The surface covered by this antibody Fv lies on a putative bacterial nucleotidyltransferase. It consists of two helical stretches and an adjoining loop, where aromatic side chains sit among acidic and basic ones.

Target sequence: MLKSREQILGLIEQNRDTLKKFGVRRLGLFGSSARGEATSNSDLDFVVDLAEKSFDAYMDLKAYLEDLFGCRVDLVLADTIKPRLRPIIQRETVYASGL

Starting heavy and light variable domains: VH: EVQLQESGPSLVKPSQTLSLTCSVTGDSIRDGFLSWIRKFPGNKLEYMGYIDFDGDTEYHPSLKSRISITRDTSKNQHYLQLSSVTTEDTATYYCANRGLEYWGEGTLVTVSA VL: DIVLTQSPATLSVTPGDSVSLSCRASQSVSFKLHWYQQKSHESPRLLIKYGDDRVSGIPSRFSGSGSGTDFTLSINSVETEDFGMYFCQQSYETLPTFGGGTKLEIK

Computed backbone of the complex, before any changes:
């Protein structure tokens, strides 16, 4: 079953204590799920501000989110977004509360 | 929520292949990541392996030569095959999601002549 | 292989007692240690994830603590439905491992 944007953000907020253990400072949903255009085959697109930007920290968080939502997650580090793409992503990003 | 149910024969003869099915209901099969775990007599739990969204597998090293985990997404089913079984493979077999939060009911498989 | 050693193997108590169950890892698993309850003829039930994060619907008398190599599951005022097996499990490595279990039984 597809989850709405509100359901996705709600699940993140319910799990914020664990997300903080993974080093998450901010987590935002963008892409088709944020726009209400997702299909059953859509990945979830998140932009994240991580305290530690190691490969291990990135892969750990990606795996955790994939388990939490039961689907593939595209996880983008906020400071790696190319300057020309940044306004586009920021315009559609909806951040979870309480992080 | 995901609901999981194991099925298959409860008795298998030594040297045969054990074949089990895990049927997934409740959510879409998009979670493709499914684990198999077994519990031996004496309460020892062993993680056997998984299949991920991409269909890639990872197996316990001691089982690598005898185990196969596969799936059929059109039927919402995952499969465990364990070849060349011995009495030491007698156990209760479970399927579970990646986080090991949702487990099937388990099925006891006895390997006996 | 990360070996998880649970102690004691058996803990005999009277309902109302408070108890602590130990899980020691052979090397650090950071915060990635989880606790399960399994009663006779039932599937394992996840109680605590990531060291101290109690799963929704689990009674507040269950709590987890620890990090690295030493972890504790505490049950404050044991109830009759709490008797059974308790397992720890690490998710630090790609393939998880389980502890040998602690049996909580009525004295």
């Amino acid at each position: 079953m597809l989850k709405s944007r509100e359901q996705i953000l709600g699940l993140i907020e319910q799990n914020r204590d664990t997300l903080k253990k993974f080093g998450v400072r901010r987590l935002g949903l963008f892409g088709s799920s944020a726009r209400g255009e997702a299909t059953s085959n859509s990945d979830l697109d998140f932009v994240v501000d991580l305290a530690e930007k190691s490969f291990d920290a990135y892969m750990d968080l990606k795996a955790y989110l994939e388990d939490l939502f039961g689907c593939r997650v595209d996880l983008v580090l906020a400071d790696t977004i190319k300057p020309r793409l940044r306004p586009i992503i920021q315009r559609e990003t909806v951040y979870a509360s309480g992080l | 929520e995901v609901q999981l149910q194991e099925s298959g024969p409860s008795l298998v003869k030594p040297s045969q292949t054990l074949s089990l099915t895990c049927s997934v209901t409740g959510d879409s099969i998009r979670d493709g990541f499914l684990s198999w775990i077994r519990k031996f007599p004496g309460n020892k739990l062993e993680y056997m392996g998984y299949i991920d969204f991409d269909g890639d597998t990872e197996y316990h090293p001691s089982l690598k030569s005898r185990i196969s985990i596969t799936r059929d997404t059109s039927k919402n089913q995952h499969y465990l095959q364990l070849s060349s079984v011995t009495t030491e493979d007698t156990a209760t077999y479970y399927c579970a999601n990646r986080g090991l939060e949702y487990w099937g009911e388990g099925t006891l498989v006895t390997v006996s002549a | 292989d990360i070996v998880l050693t649970q102690s004691p193997a058996t803990l005999s108590v009277t309902p109302g007692d408070s108890v602590s169950l130990s899980c020691r890892a052979s090397q650090s698993v950071s915060f990635k240690l989880h606790w399960y309850q399994q009663k006779s003829h039932e599937s394992p039930r996840l109680l605590i994830k990531y060291g101290d994060d109690r799963v929704s619907g689990i009674p507040s008398r269950f709590s987890g603590s620890g990090s690295g190599t030493d972890f504790t599951l505490s049950i404050n005022s044991v109830e009759t439905e709490d008797f059974g097996m308790y397992f720890c499990q690490q998710s630090y490595e790609t393939l998880p491992t389980f502890g040998g279990g602690t049996k909580l039984e009525i004295k």

Antibody residues carry the prefix H: or L: and are numbered sequentially along each chain; target residues have no prefix. In the starting model, the light chain covers Thr18, Lys21 and Phe22 on one helical stretch, and Asp60 and Tyr64 on the other. The heavy chain meets Ala63, Glu66 and Asp67, then the loop residues Cys71 and Arg72.

All structures here are computed, as is every verdict on whether a change helps, harms or leaves binding alone; nothing is measured. Each candidate is built on the current lead, initially the starting design, and compared with it.

## Candidate 1: H:D31N

With H:D31N, the antibody is predicted to bind worse. H:Asp31, in CDR-H1, has no stable target contact, and the variant cannot be placed reliably on the target. Asparagine keeps the shape but removes the negative charge, though the contacts do not show why that should matter here. The change is dropped.

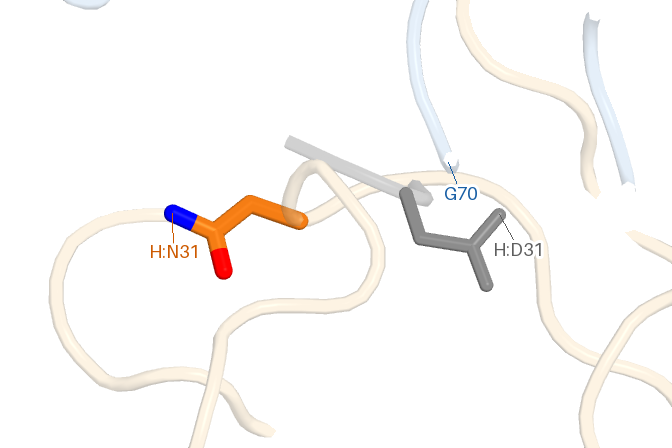
H:D31N is overlaid on the earlier pose near target Gly70, with the old side chain gray, the new one orange and the target blue. The close-ups each come from a single predicted structure, whose polar contacts are dashed; the text goes by what most predictions agree on, which may be fewer bonds.

## Candidate 2: H:F53Y

H:F53Y is predicted to bind far worse and is rejected. In CDR-H2, H:Phe53 rests against Glu66, Cys71 and Arg72, whereas the tyrosine variant yields no dependable pose. The added hydroxyl may lack either room or a hydrogen-bonding partner where the target's helix meets its loop.

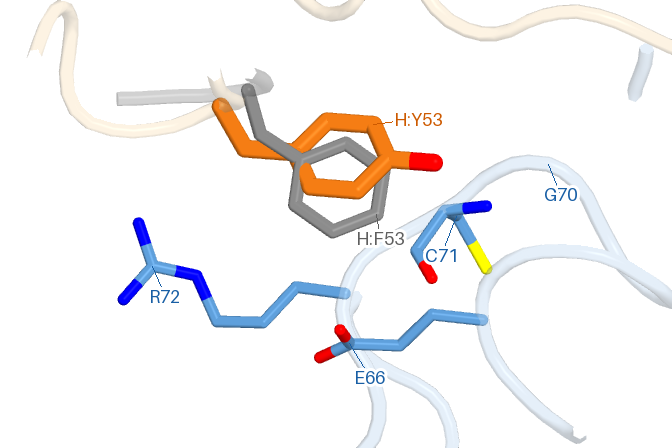
H:F53Y is shown with target Glu66, Gly70, Cys71 and Arg72.

## Candidate 3: L:Y50R

The change L:Y50R makes predicted binding much worse. L:Tyr50, in CDR-L2, lies against Thr18, Phe22 and Tyr64 and forms a backbone hydrogen bond with Lys21. With arginine, the model cannot settle on a complex. A flexible, charged side chain is probably a poor substitute for a ring on this aromatic patch, and it brings positive charge near Lys21. Tyrosine stays.

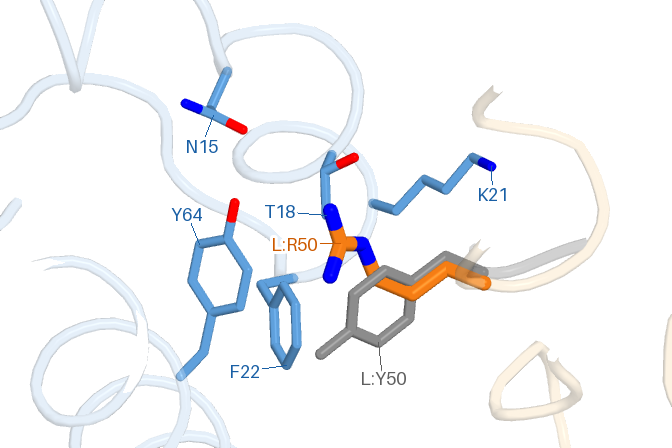
L:Y50R is overlaid on the earlier pose with target Asn15, Thr18, Lys21, Phe22 and Tyr64.

## Candidate 4: L:K49Y and L:Y50V

Together, L:K49Y and L:Y50V are predicted to bind far worse. The framework residue L:Lys49 only grazes Asn15, while L:Tyr50 spans both helical stretches. Valine is hydrophobic but probably too short to cover the same area. The variant's placement is uncertain and the two effects cannot be separated; neither change is kept.

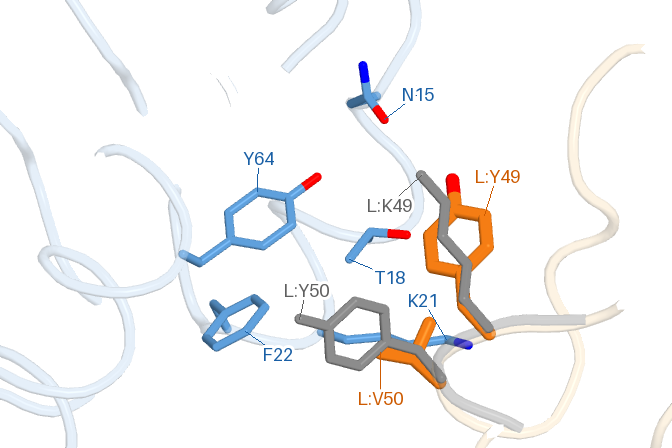
L:K49Y and L:Y50V are overlaid on the earlier pose with target Asn15, Thr18, Lys21, Phe22 and Tyr64.

## Candidate 5: L:D52S

Worse binding is predicted for L:D52S. In the current lead, L:Asp52 of CDR-L2 forms a salt bridge with Lys21. No trustworthy pose emerges for serine, but a neutral hydroxyl cannot supply that charge pairing, which plausibly accounts for the decline. Aspartate is retained.

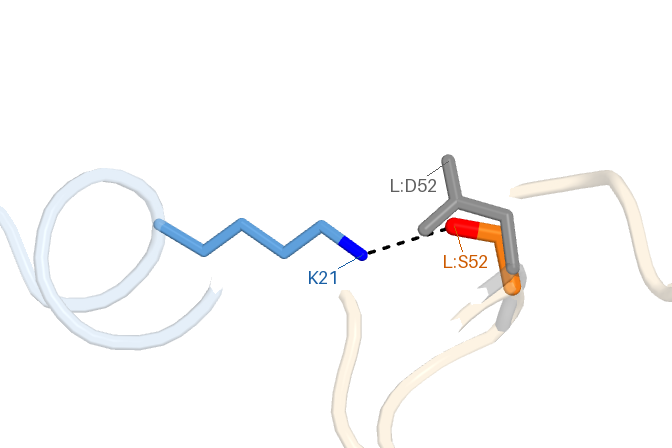
L:D52S is shown beside target Lys21.

## Candidate 6: H:G32F

H:G32F is predicted to bind better and becomes the current lead. Neither glycine nor phenylalanine at this CDR-H1 position touches the target consistently. The gains appear nearby: H:Arg30 hydrogen-bonds to Asn41, H:Asp31 forms a salt bridge with Arg72, and H:Phe53 gains a backbone hydrogen bond with Arg72. Replacing flexible glycine with a bulky residue may steady the loop and position its neighbours.

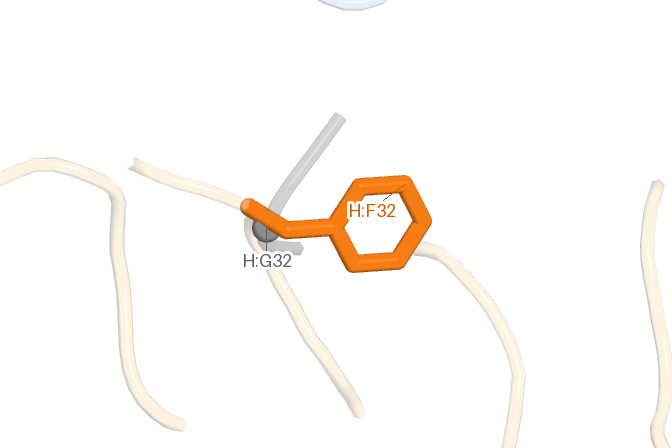
H:G32F is shown with no target residue near enough to draw.

## Candidate 7: H:F33A

For H:F33A, the prediction is much worse binding, so the change is discarded. H:Phe33, also in CDR-H1, makes no persistent target contact, yet the alanine variant has no reliable pose. Interface contacts do not explain this result. The ring may support the surrounding antibody loops.

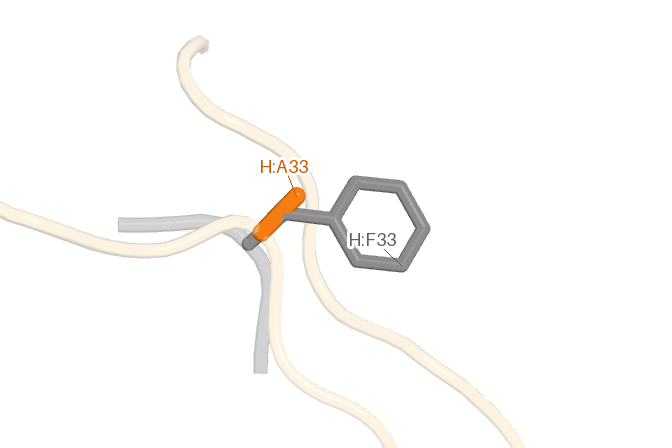
H:F33A is shown without any target residue in drawing range.

## Candidate 8: L:F31Y and L:Y50Q

Combining L:F31Y with L:Y50Q gives far worse predicted binding. L:Phe31, in CDR-L1, leans on Lys21 and Phe22, and so shares Phe22 with L:Tyr50. Both changes add polarity around this hydrophobic residue, and glutamine also removes a ring. That may be why no convincing complex emerges, although neither change can be blamed individually. Both are dropped.

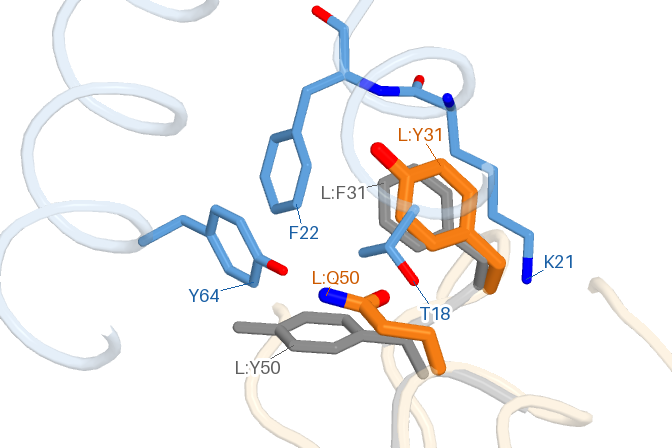
L:F31Y and L:Y50Q are overlaid on the earlier pose with target Thr18, Lys21, Phe22 and Tyr64.

## Candidate 9: H:D31N and H:F53M

The pair H:D31N and H:F53M is predicted to bind better, and both enter the current lead. H:Met53 keeps the packing against Glu66 and the backbone hydrogen bond with Arg72, and adds packing against Arg72. H:Asn31 gives up the salt bridge to Arg72 and only brushes Ser40, Gly70, Cys71 and Arg72, while H:Arg30 loses its packing against Asn41.

Flexible methionine may follow this surface more closely than a rigid ring. However, it is not tested alone, and the earlier setback with H:D31N comes from a design lacking H:Phe32, so the credit belongs to the pair.

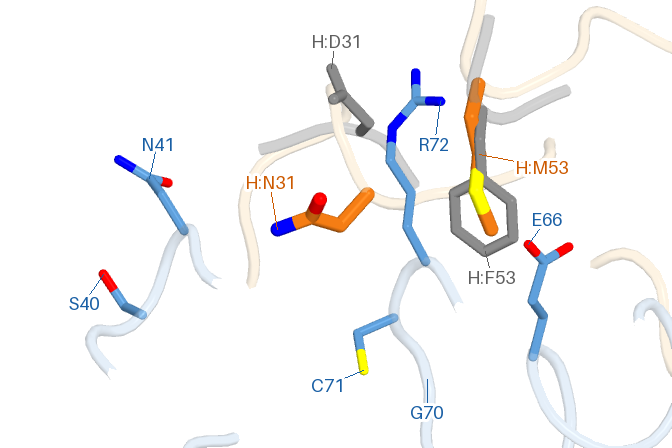
H:D31N and H:F53M are shown with target Ser40, Asn41, Glu66, Gly70, Cys71 and Arg72.

## Candidate 10: L:E93S

L:E93S leaves predicted binding about the same. Neither glutamate nor serine at this CDR-L3 position holds a target contact, so the charge appears to contribute little. The current lead is unchanged.

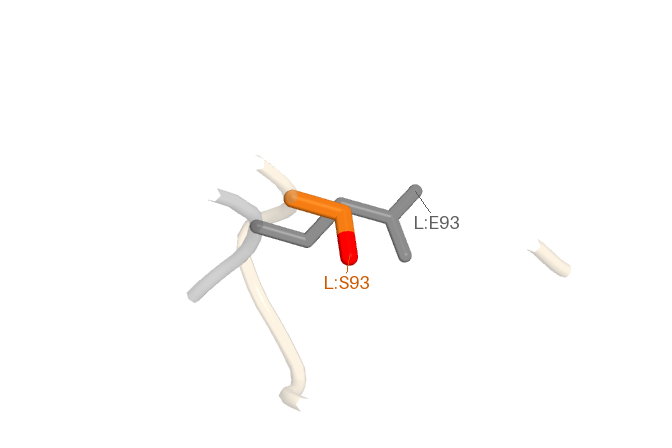
L:E93S is shown with no target residue close enough to include.

## Candidate 11: H:N31Y and L:D52G

A candidate carrying H:N31Y and L:D52G is predicted to bind far worse and is set aside. Tyrosine adds bulk where H:Asn31 skims the target's loops, and glycine removes the carboxylate that pairs with Lys21 while loosening CDR-L2. Either could be responsible, and the modelled complex is too uncertain to decide between them.

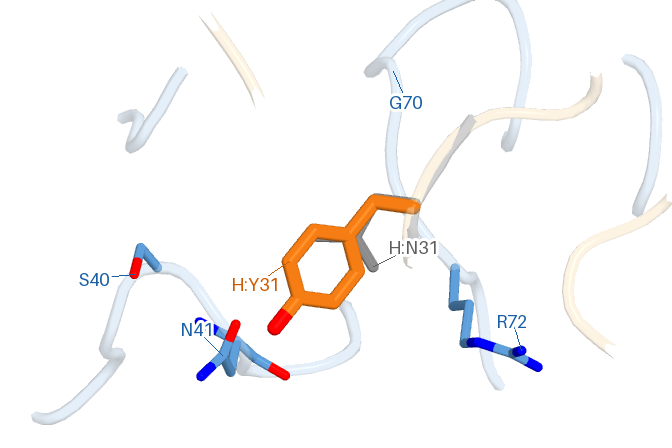
H:N31Y is overlaid on the earlier pose with target Ser40, Asn41, Gly70 and Arg72.

## Candidate 12: L:D52S

Applied to the current lead, L:D52S is again predicted to bind worse. This time the contacts can be examined: the salt bridge to Lys21 becomes a hydrogen bond from L:Ser52. Nearby, L:Asp53 picks up a salt bridge with Lys21, and L:Lys49 hydrogen-bonds to Asn15. These substitutes apparently do not make up for the original charge pair, so L:Asp52 remains.

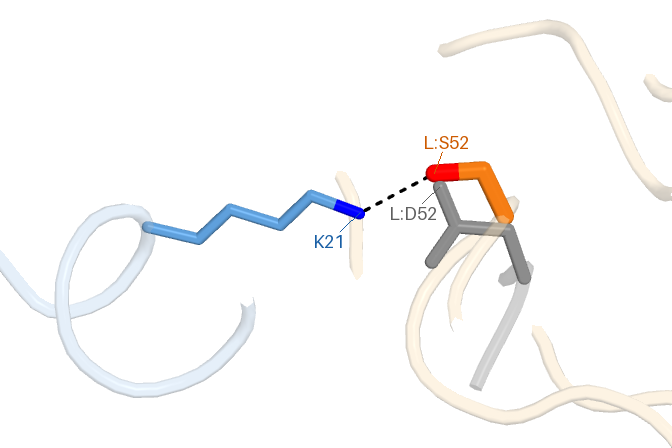
L:D52S is shown next to target Lys21.

## Candidate 13: L:K32R

Predicted binding worsens with L:K32R. Lysine and arginine at this CDR-L1 position both form a salt bridge with Asp60. The losses are in the heavy chain, where H:Asp27 no longer rests on Met1 and H:Met53 loses its backbone hydrogen bond with Arg72. The larger guanidinium group may nudge the antibody enough to disturb distant contacts. Lysine is kept.

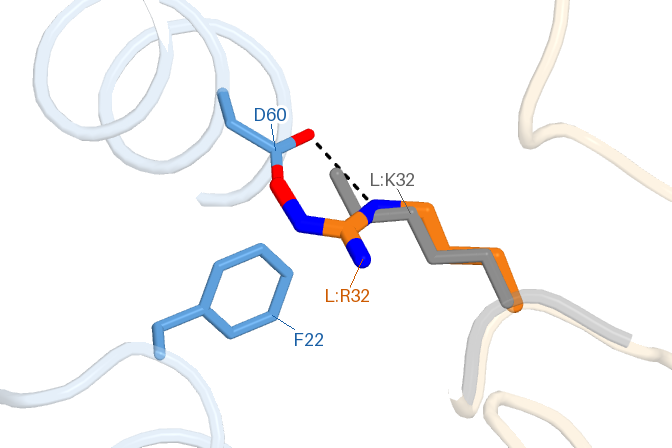
L:K32R is shown with target Phe22 and Asp60.

## Candidate 14: H:G99H and L:F31S

H:G99H with L:F31S is expected to bind much worse. H:Gly99, in CDR-H3, lightly touches Asp67, and histidine may crowd the helix there. Serine, meanwhile, removes the ring that covers Lys21 and Phe22. With two changes and no credible pose, the cause remains open, and neither change is carried forward.

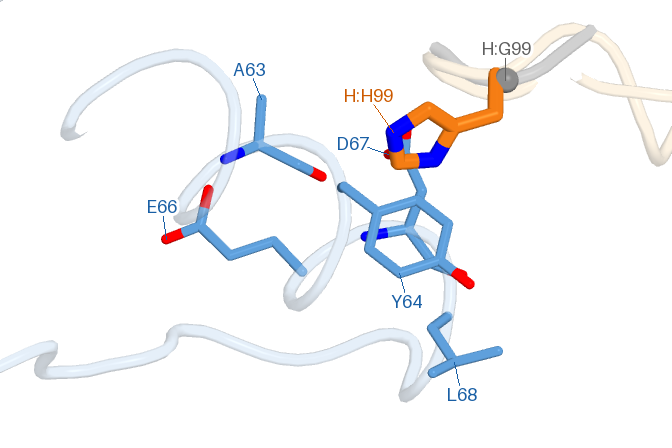
H:G99H is overlaid on the earlier pose with target Ala63, Tyr64, Glu66, Asp67 and Leu68.

## Candidate 15: L:Y92S

Better binding is predicted for L:Y92S, which joins the current lead. This CDR-L3 position has no lasting target contact as either tyrosine or serine, so the contacts offer no explanation. An indirect effect on loop shape is possible.

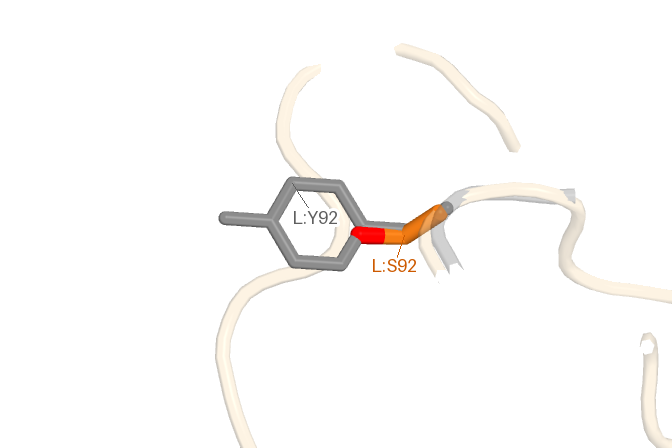
L:Y92S is shown with no target residue near enough to appear.

## Candidate 16: H:R98P

H:R98P is predicted to bind worse and is not adopted. H:Arg98, in CDR-H3, forms salt bridges with Glu66 and Asp67, hydrogen-bonds to the backbone of Ala63, and lies against Ala63 and Asp67. Proline retains only the packing against Asp67. The antibody shifts, bringing H:Phe33 onto Glu66 and Asp67 and H:Met53 onto Cys71. This extra packing seems a poor exchange for a positive charge facing two acidic residues.

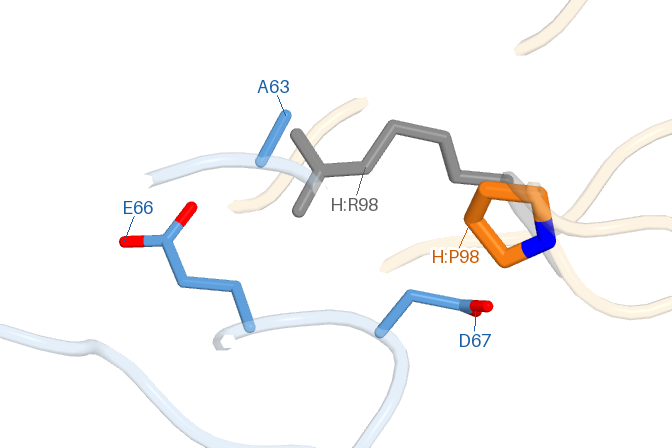
H:R98P is shown with target Ala63, Glu66 and Asp67.

## Candidate 17: H:T57P

With H:T57P, predicted binding is essentially unchanged. This CDR-H2 position makes no regular contact with the target before or after the change. The loop appears to tolerate proline's restricted backbone without benefiting from it, and threonine stays.

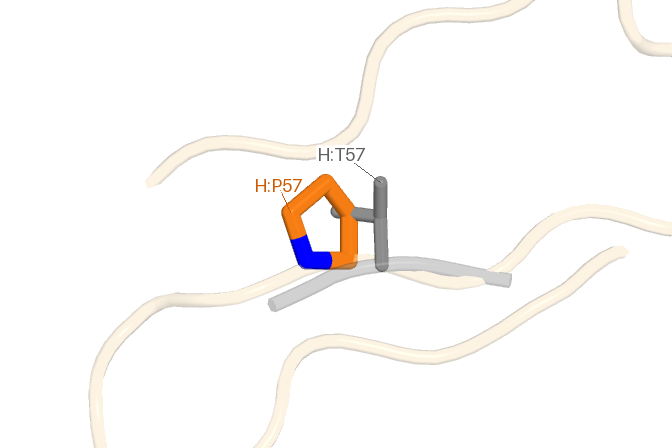
H:T57P is shown without any target residue in range.

## Candidate 18: H:E58D

The candidate with H:E58D is predicted to bind about as well as the current lead. The change shortens a CDR-H2 side chain while preserving its charge, and neither version engages the target steadily. Glutamate is retained.

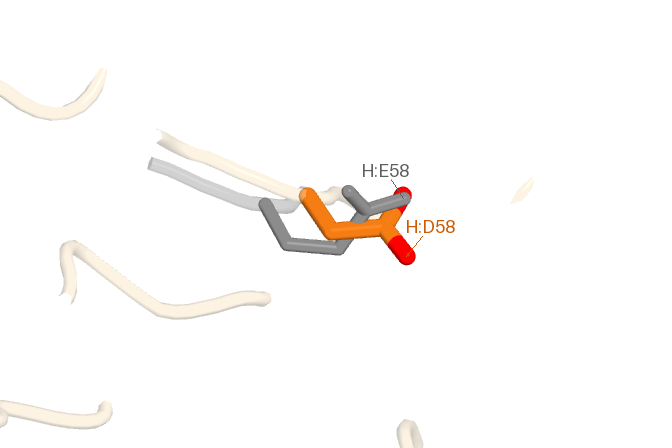
H:E58D is shown with no target residue close enough to draw.

## The final design and what the target favors

The best design overall carries H:D31N, H:G32F, H:F53M and L:Y92S. It is predicted to bind far better than the starting design, although confidence in its modelled interface is only moderate.

Final sequences: VH: EVQLQESGPSLVKPSQTLSLTCSVTGDSIRNFFLSWIRKFPGNKLEYMGYIDMDGDTEYHPSLKSRISITRDTSKNQHYLQLSSVTTEDTATYYCANRGLEYWGEGTLVTVSA VL: DIVLTQSPATLSVTPGDSVSLSCRASQSVSFKLHWYQQKSHESPRLLIKYGDDRVSGIPSRFSGSGSGTDFTLSINSVETEDFGMYFCQQSSETLPTFGGGTKLEIK

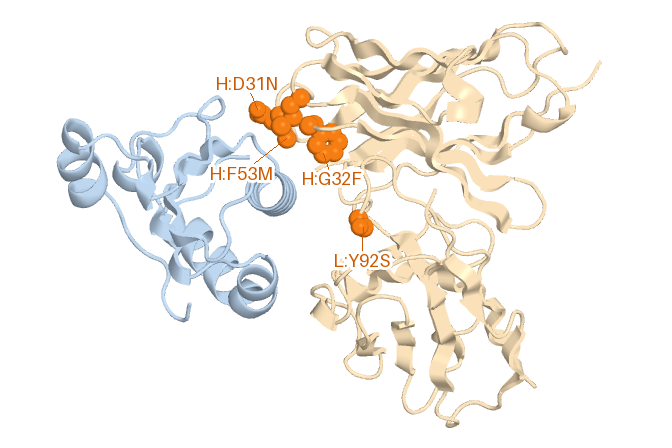
The final complex shows the target in pale blue and the antibody in pale orange, with side chains that differ from the start as orange spheres.

On the light chain, the predictions favor aromatic cover for the patch around Phe22, supplied by L:Tyr50 and L:Phe31. Every candidate that replaces either fares far worse, though L:Phe31 is only changed alongside another residue. Around this patch, they favor the negative charge of L:Asp52 opposite Lys21, and lysine over arginine at L:32 opposite Asp60. L:Asp53 adds a hydrogen bond to Thr18, but its importance is untested.

On the heavy chain, the predictions favor the long, positive side chain of H:Arg98 against Glu66 and Asp67. Between Glu66 and Arg72 they favor a nonpolar residue, with H:Met53 preferred when accompanied by H:Asn31. H:Asp54, also untested, pairs with Arg72. Away from direct contact, they favor phenylalanine at H:32 and H:33 and serine at L:92.

The changes to avoid, by these predictions, are those that remove the rings from the Phe22 patch, neutralize the partners of Lys21 or of Glu66 and Asp67, put tyrosine at H:53, or cut back H:Phe33 to a small side chain.